Design review of a minibinder against a death-on-curing family toxin

The binder covers a largely helical surface of a type II toxin-antitoxin system death-on-curing family toxin from Micrococcaceae, where aromatic and aliphatic side chains lie among acidic and basic ones. It is 80 residues long and meets this surface with its first two helices. All structures and outcomes described here are computational predictions, and none has been checked by experiment.

Target sequence: MTSHLTLADTKHFLGRYGFFFRDEGLLASAVGRLATTVMGSDAFETLELKAAVLLESAARNHPLVDGNKRTSWTLMVLFLWLNG

Starting binder sequence: PSPEDKEFEKLFQDEDKKAFQRMKSELRKELKKTKKDSKRRREVKRLIRTMKEVLEEIAEETGYEMYKEMVEEAEELLKL

Predicted complex (target, then binder):
Amino acid sequence: MTSHLTLADTKHFLGRYGFFFRDEGLLASAVGRLATTVMGSDAFETLELKAAVLLESAARNHPLVDGNKRTSWTLMVLFLWLNG
Amino acid sequence: PSPEDKEFEKLFQDEDKKAFQRMKSELRKELKKTKKDSKRRREVKRLIRTMKEVLEEIAEETGYEMYKEMVEEAEELLKL
Repeated sequence: MTSHLTLADTKHFLGRYGFFFRDEGLLASAVGRLATTVMGSDAFETLELKAAVLLESAARNHPLVDGNKRTSWTLMVLFLWLNG
Repeated sequence: PSPEDKEFEKLFQDEDKKAFQRMKSELRKELKKTKKDSKRRREVKRLIRTMKEVLEEIAEETGYEMYKEMVEEAEELLKL
């Protein structure tokens, strides 16, 4: 067993924090588009700065009905983990 | 929360701390590049302030000292 989180652990993690990608397709698509847009940004060059922008967008301006800050933090951490 | 949830919570605390330290380091560097009262400095401080506010809520919800420590570190960044 590796010391790093697996994809299965990631899905369980998201489910535990109330974020259900499989059950919330529109939500998952909106978050995915945010991550893709941030990756293309020249204004925030480093992965860490992109993560900070993702966090702000998810926590403050995301079209999701309920701005759960813990969920937003979790998405930022996942973004870094997957891209770092 | 179940015992399984608490176990995964501890695993994610380690990942949370690593992510925070990465963002803190880069946000500090970016902040130091900016001129006083610039648009860029305001943008970077807004990112730091959002990070602090999110961590404040997590600290309140969980009670873990680690998140309170991270809030304090973010506040120190805002003083630069």

Every mutation is in the binder. Each candidate is compared with the parent sequence, the best design up to that point, and its mutations are carried forward only if it ranks better.

The first candidate, L11->I + M23->L + E57->D, ranks level with the starting design. In helix 1, I11 reaches target L5, while L23 keeps target A52 and M76 but trades A51 and W73 for E48. In helix 2, the shorter D57 still touches target K69 but loses the salt bridge. Gains and losses may offset each other.

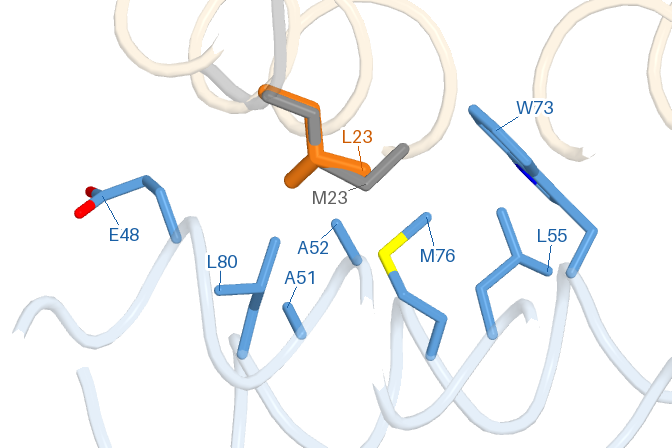
M23->L is shown with the old side chain in gray, the new one in orange and target residues, including A52, W73 and M76, in blue. In every panel, a dashed line is a polar contact in that particular model; the text goes by what most predictions agree on, which may be fewer bonds.

A74->L is predicted to leave binding essentially unchanged. The position lies in helix 3, and neither side chain makes lasting contact with the target, which may be why the extra bulk matters little.

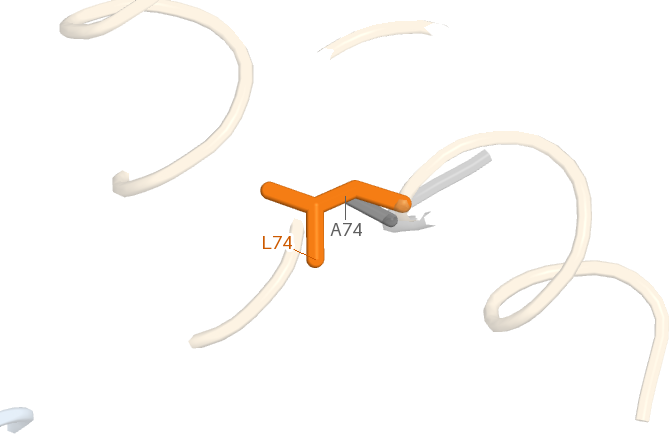
A74->L is shown with no target residue near enough to draw.

E61->H also makes no clear difference to the ranking. The helix 2 glutamate only grazes target R70, whereas histidine rests against it and forms a hydrogen bond. An added polar contact need not pay, perhaps because its partners give up bonds to water.

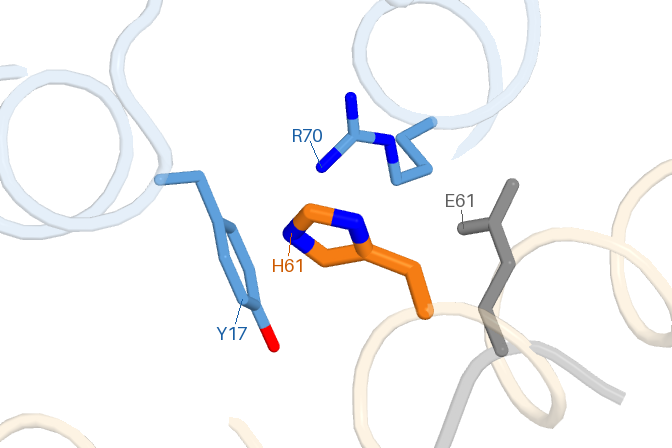
E61->H is shown beside target Y17 and R70.

With E9->Q + R46->I + T62->V, predicted binding holds steady. Positions 9 and 62 lose marginal contacts with target Y17 and R70, respectively. In helix 2, I46 stays against target E56, giving up arginine's salt bridge but also removing a positive charge near target R60, effects that may cancel.

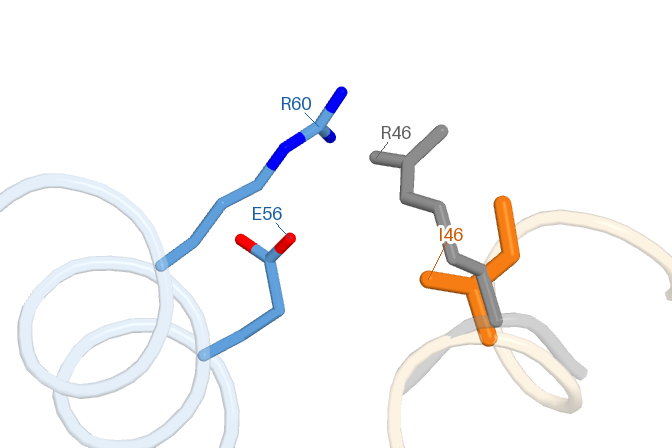
R46->I is shown beside target E56 and R60.

M23->I ranks on a par with the parent sequence. Methionine reaches target A51, A52, W73 and M76, while the shorter, branched isoleucine meets M76 and L80. Binder M51 picks up target W73, possibly compensating.

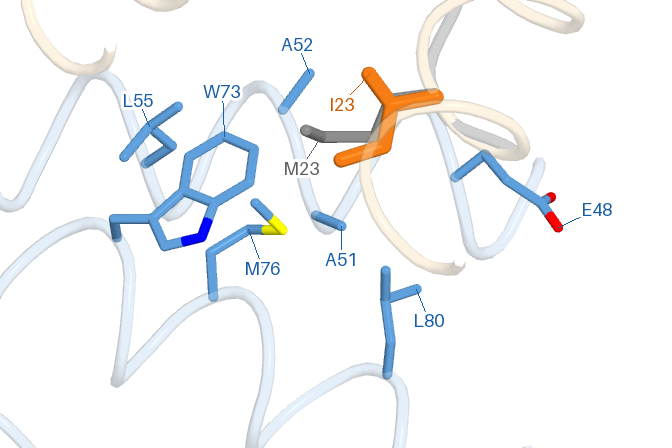
M23->I is shown among target A51, A52, W73, M76 and L80.

F12->L is expected to bind about as well as the parent sequence. In helix 1, leucine keeps the contact with target F13 but loses R16 and Y17, suggesting that the ring's wider reach adds little.

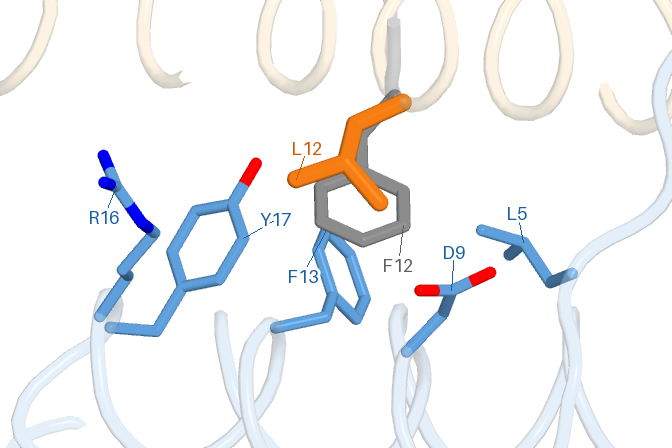
F12->L is shown near target F13, R16 and Y17.

F8->L + L11->I + F12->Q is predicted to improve binding and becomes the parent sequence. L8 keeps target R16 but leaves H12, I11 has no persistent partner, and Q12 keeps target F13 and Y17 but leaves R16. Smaller or more polar side chains early in helix 1 may suit this partly charged patch, but the contacts do not explain the gain, and no single mutation can take the credit.

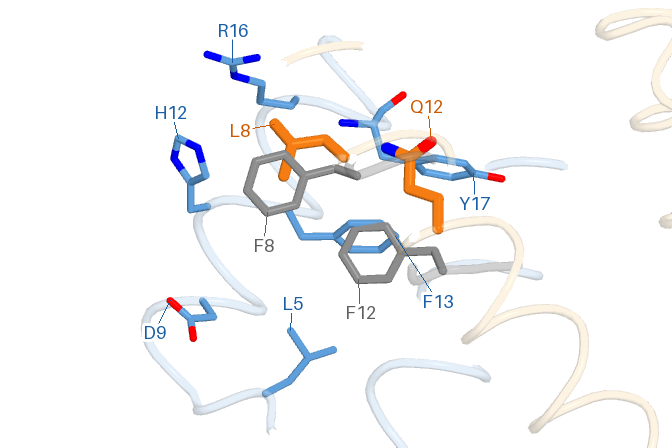
F12->Q and F8->L are shown near target H12, F13, R16 and Y17.

I48->V ranks better than this new parent sequence and is carried forward too. Neither residue at this helix 2 position holds a contact with the target, although binder I11 now lies against target R16. Removing a methyl group may let the binder's helices settle differently, an indirect effect that the contacts cannot establish.

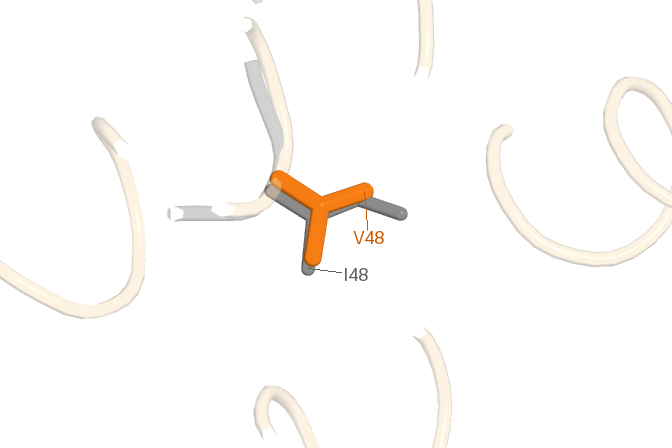
I48->V is shown with no target residue within drawing distance.

D16->E is predicted to weaken binding. In the current parent sequence, this helix 1 aspartate hydrogen bonds to target Y17 and W73 and forms a salt bridge with R70. Glutamate keeps the W73 bond and touches target V77, but loses Y17 and R70, and binder Q12 also loses a hydrogen bond to R70. Since the charge is the same, the extra length probably disrupts this polar network.

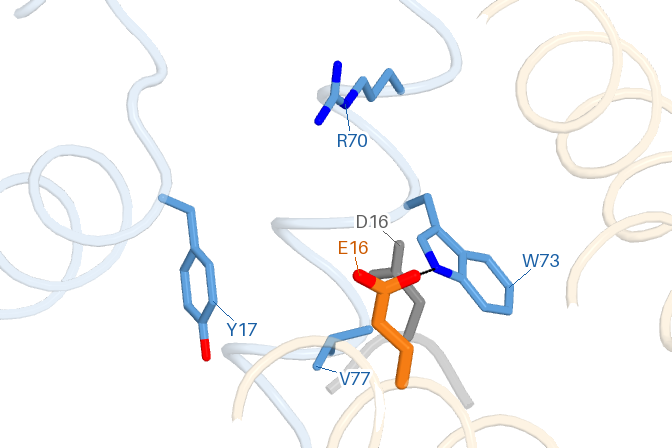
D16->E is shown among target Y17, R70, W73 and V77.

M23->L on its own ranks worse. Leucine keeps target A52 and M76 but loses A51 and W73, and binder L27 comes away from target L49 and A52. Earlier candidates with leucine or isoleucine here lost A51 and W73 without penalty, so the cost may depend on the surrounding sequence or on the disturbance to L27.

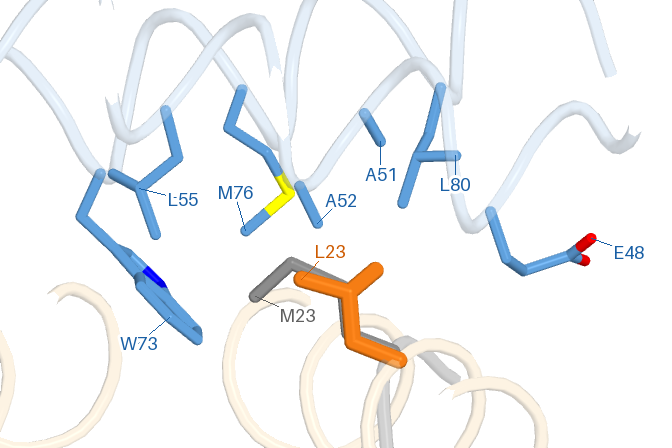
M23->L is shown among target A51, A52, W73 and M76.

D16->L + E43->M + M51->I is expected to be a much weaker binder. L16 touches target W73 and V77 but cannot make aspartate's hydrogen bonds or salt bridge. In helix 2, M43 sits more firmly on target F44, while I51 only brushes target L55, against which methionine rested. The lost polar network is a plausible cause, though its share is not isolated.

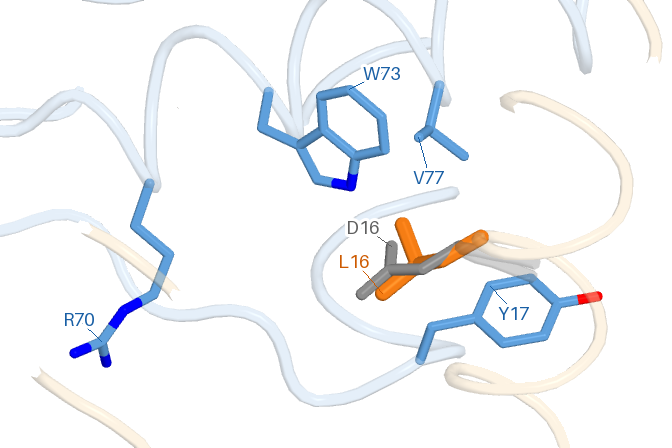
D16->L is shown among target Y17, R70, W73 and V77.

E15->A + E26->R + R40->K ranks far worse. In helix 1, A15 loses the salt bridge to target R16, while R26 turns a like-charge pairing with target E48 into a salt bridge. In helix 2, K40 loses arginine's hydrogen bond to the target A43 backbone and its contact with F44. The losses apparently outweigh any benefit of the new charge pair.

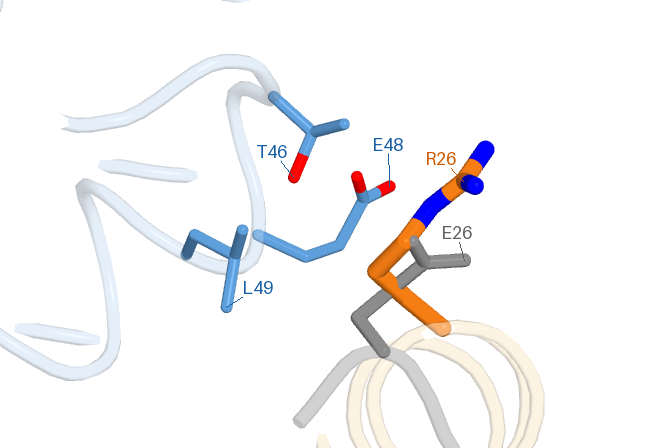
E26->R is shown beside target T46, E48 and L49.

E15->F + M23->L + L27->F is predicted to bind more weakly. F15 exchanges the salt bridge with target R16 for nonpolar contacts with F13, V77 and W81, and binder D16 loses its hydrogen bond to target Y17. L23 again misses target A51 and W73, while F27 retains L49 and A52. The new hydrophobic contacts seem not to repay what is lost.

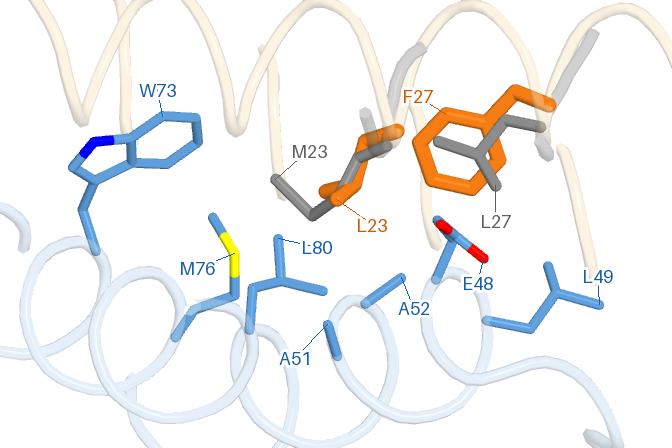
M23->L and L27->F are shown with target L49, A51, A52, W73 and M76.

E43->R is predicted to impair binding. Glutamate only skims target F44, whereas arginine lies against it and forms a salt bridge with target E56. However, binder E15 and D16 lose their salt bridges to target R16 and R70, so the local gain in helix 2 may come at the expense of helix 1.

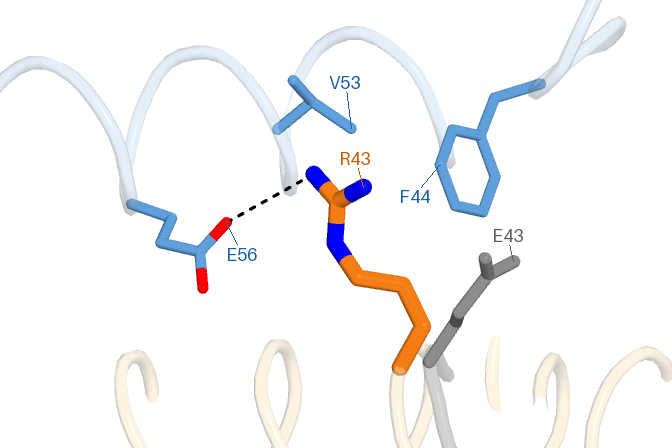
E43->R is shown near target F44, V53 and E56.

L8->I + L27->V + E57->F ranks worse than the parent sequence. I8 touches target G18, and F57 stays against target K69 without an opposing charge to offer. The smaller V27 no longer reaches target L49 or A52, which may leave that nonpolar patch poorly covered.

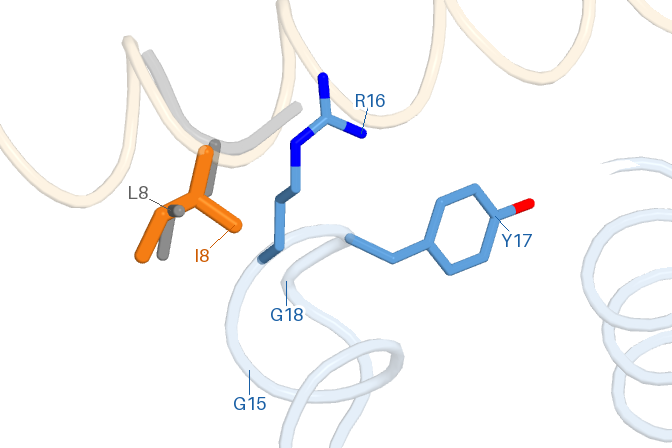
L8->I is shown beside target G15, R16, Y17 and G18.

A weaker binder is expected from E26->A + L27->F + K33->A, all in helix 1. A26 removes the negative charge near target E48 but loses L49, F27 keeps leucine's partners, and A33 gives up a glancing contact with target E45. Binder Q12 and D16 also lose interactions with target R70, which may contribute.

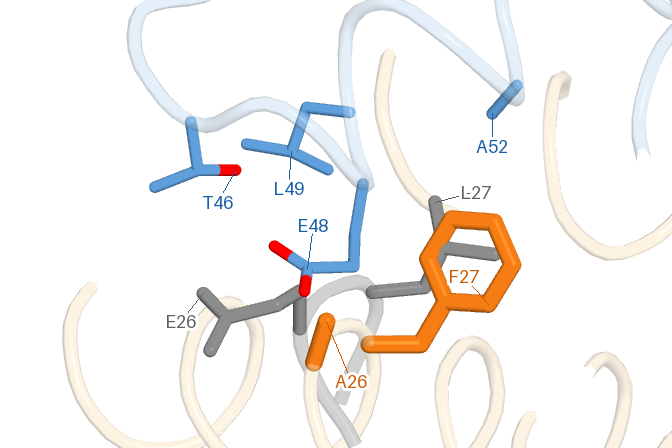
E26->A and L27->F are shown with target T46, E48, L49 and A52.

E26->D + R46->K + L55->I is predicted to weaken binding greatly. D26 gains a hydrogen bond to target T46 but loses L49 and remains near the like charge of E48. K46 keeps the salt bridge to target E56, and I55 still meets target W73. Binder I11 and Q12 come away from target R16 and R70, but that also happens with the milder D16->E, so the contacts do not account for the size of the drop.

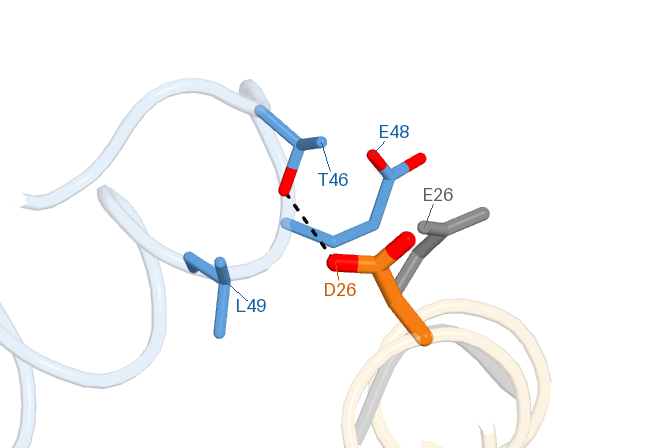
E26->D is shown beside target T46, E48 and L49.

The best design overall carries F8->L + L11->I + F12->Q + I48->V and ranks far better than the starting design, with a confidently predicted interface.

Final binder sequence: PSPEDKELEKIQQDEDKKAFQRMKSELRKELKKTKKDSKRRREVKRLVRTMKEVLEEIAEETGYEMYKEMVEEAEELLKL

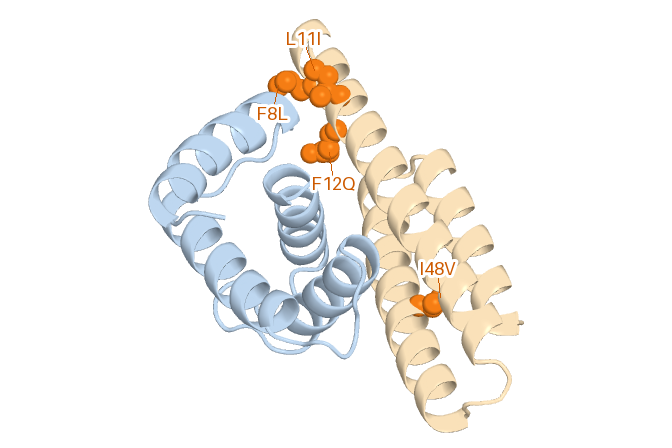
The whole final complex is shown with the target in pale blue, the binder in pale orange and the side chains that differ from the start as orange spheres.

The predictions favor a binder that pairs a closely fitted polar network with a nonpolar core. The clearest preference is for a short acidic side chain at binder position 16, linking target Y17, R70 and W73. Beside it, binder Q12 hydrogen bonds to target R70 and binder E15 pairs with target R16. Leucine, isoleucine and glutamine at binder positions 8, 11 and 12 are favored as a set, and valine is preferred to isoleucine at 48, off the interface.

In the core, the favored design keeps a flexible methionine at 23 and leucine at 27, covering target L49, A51, A52, W73 and M76. Binder F20, V54, L55 and I58 surround target W73, while binder L47 and M51 extend the nonpolar face. At the edges, binder R22 and R46 pair with target E48 and E56, and binder R40 bonds to the target backbone. These supporting residues are never varied alone, so their roles are inferred from the structure.

The predictions argue against lengthening binder D16 or putting leucine at 23 in this design. Less certainly, since the mutations come in groups, they disfavor removing the acids at 15 and 16 or replacing E26, L27 or R40. They also caution against accepting a new salt bridge or hydrophobic contact when it comes with a looser hold on target R16, Y17 and R70.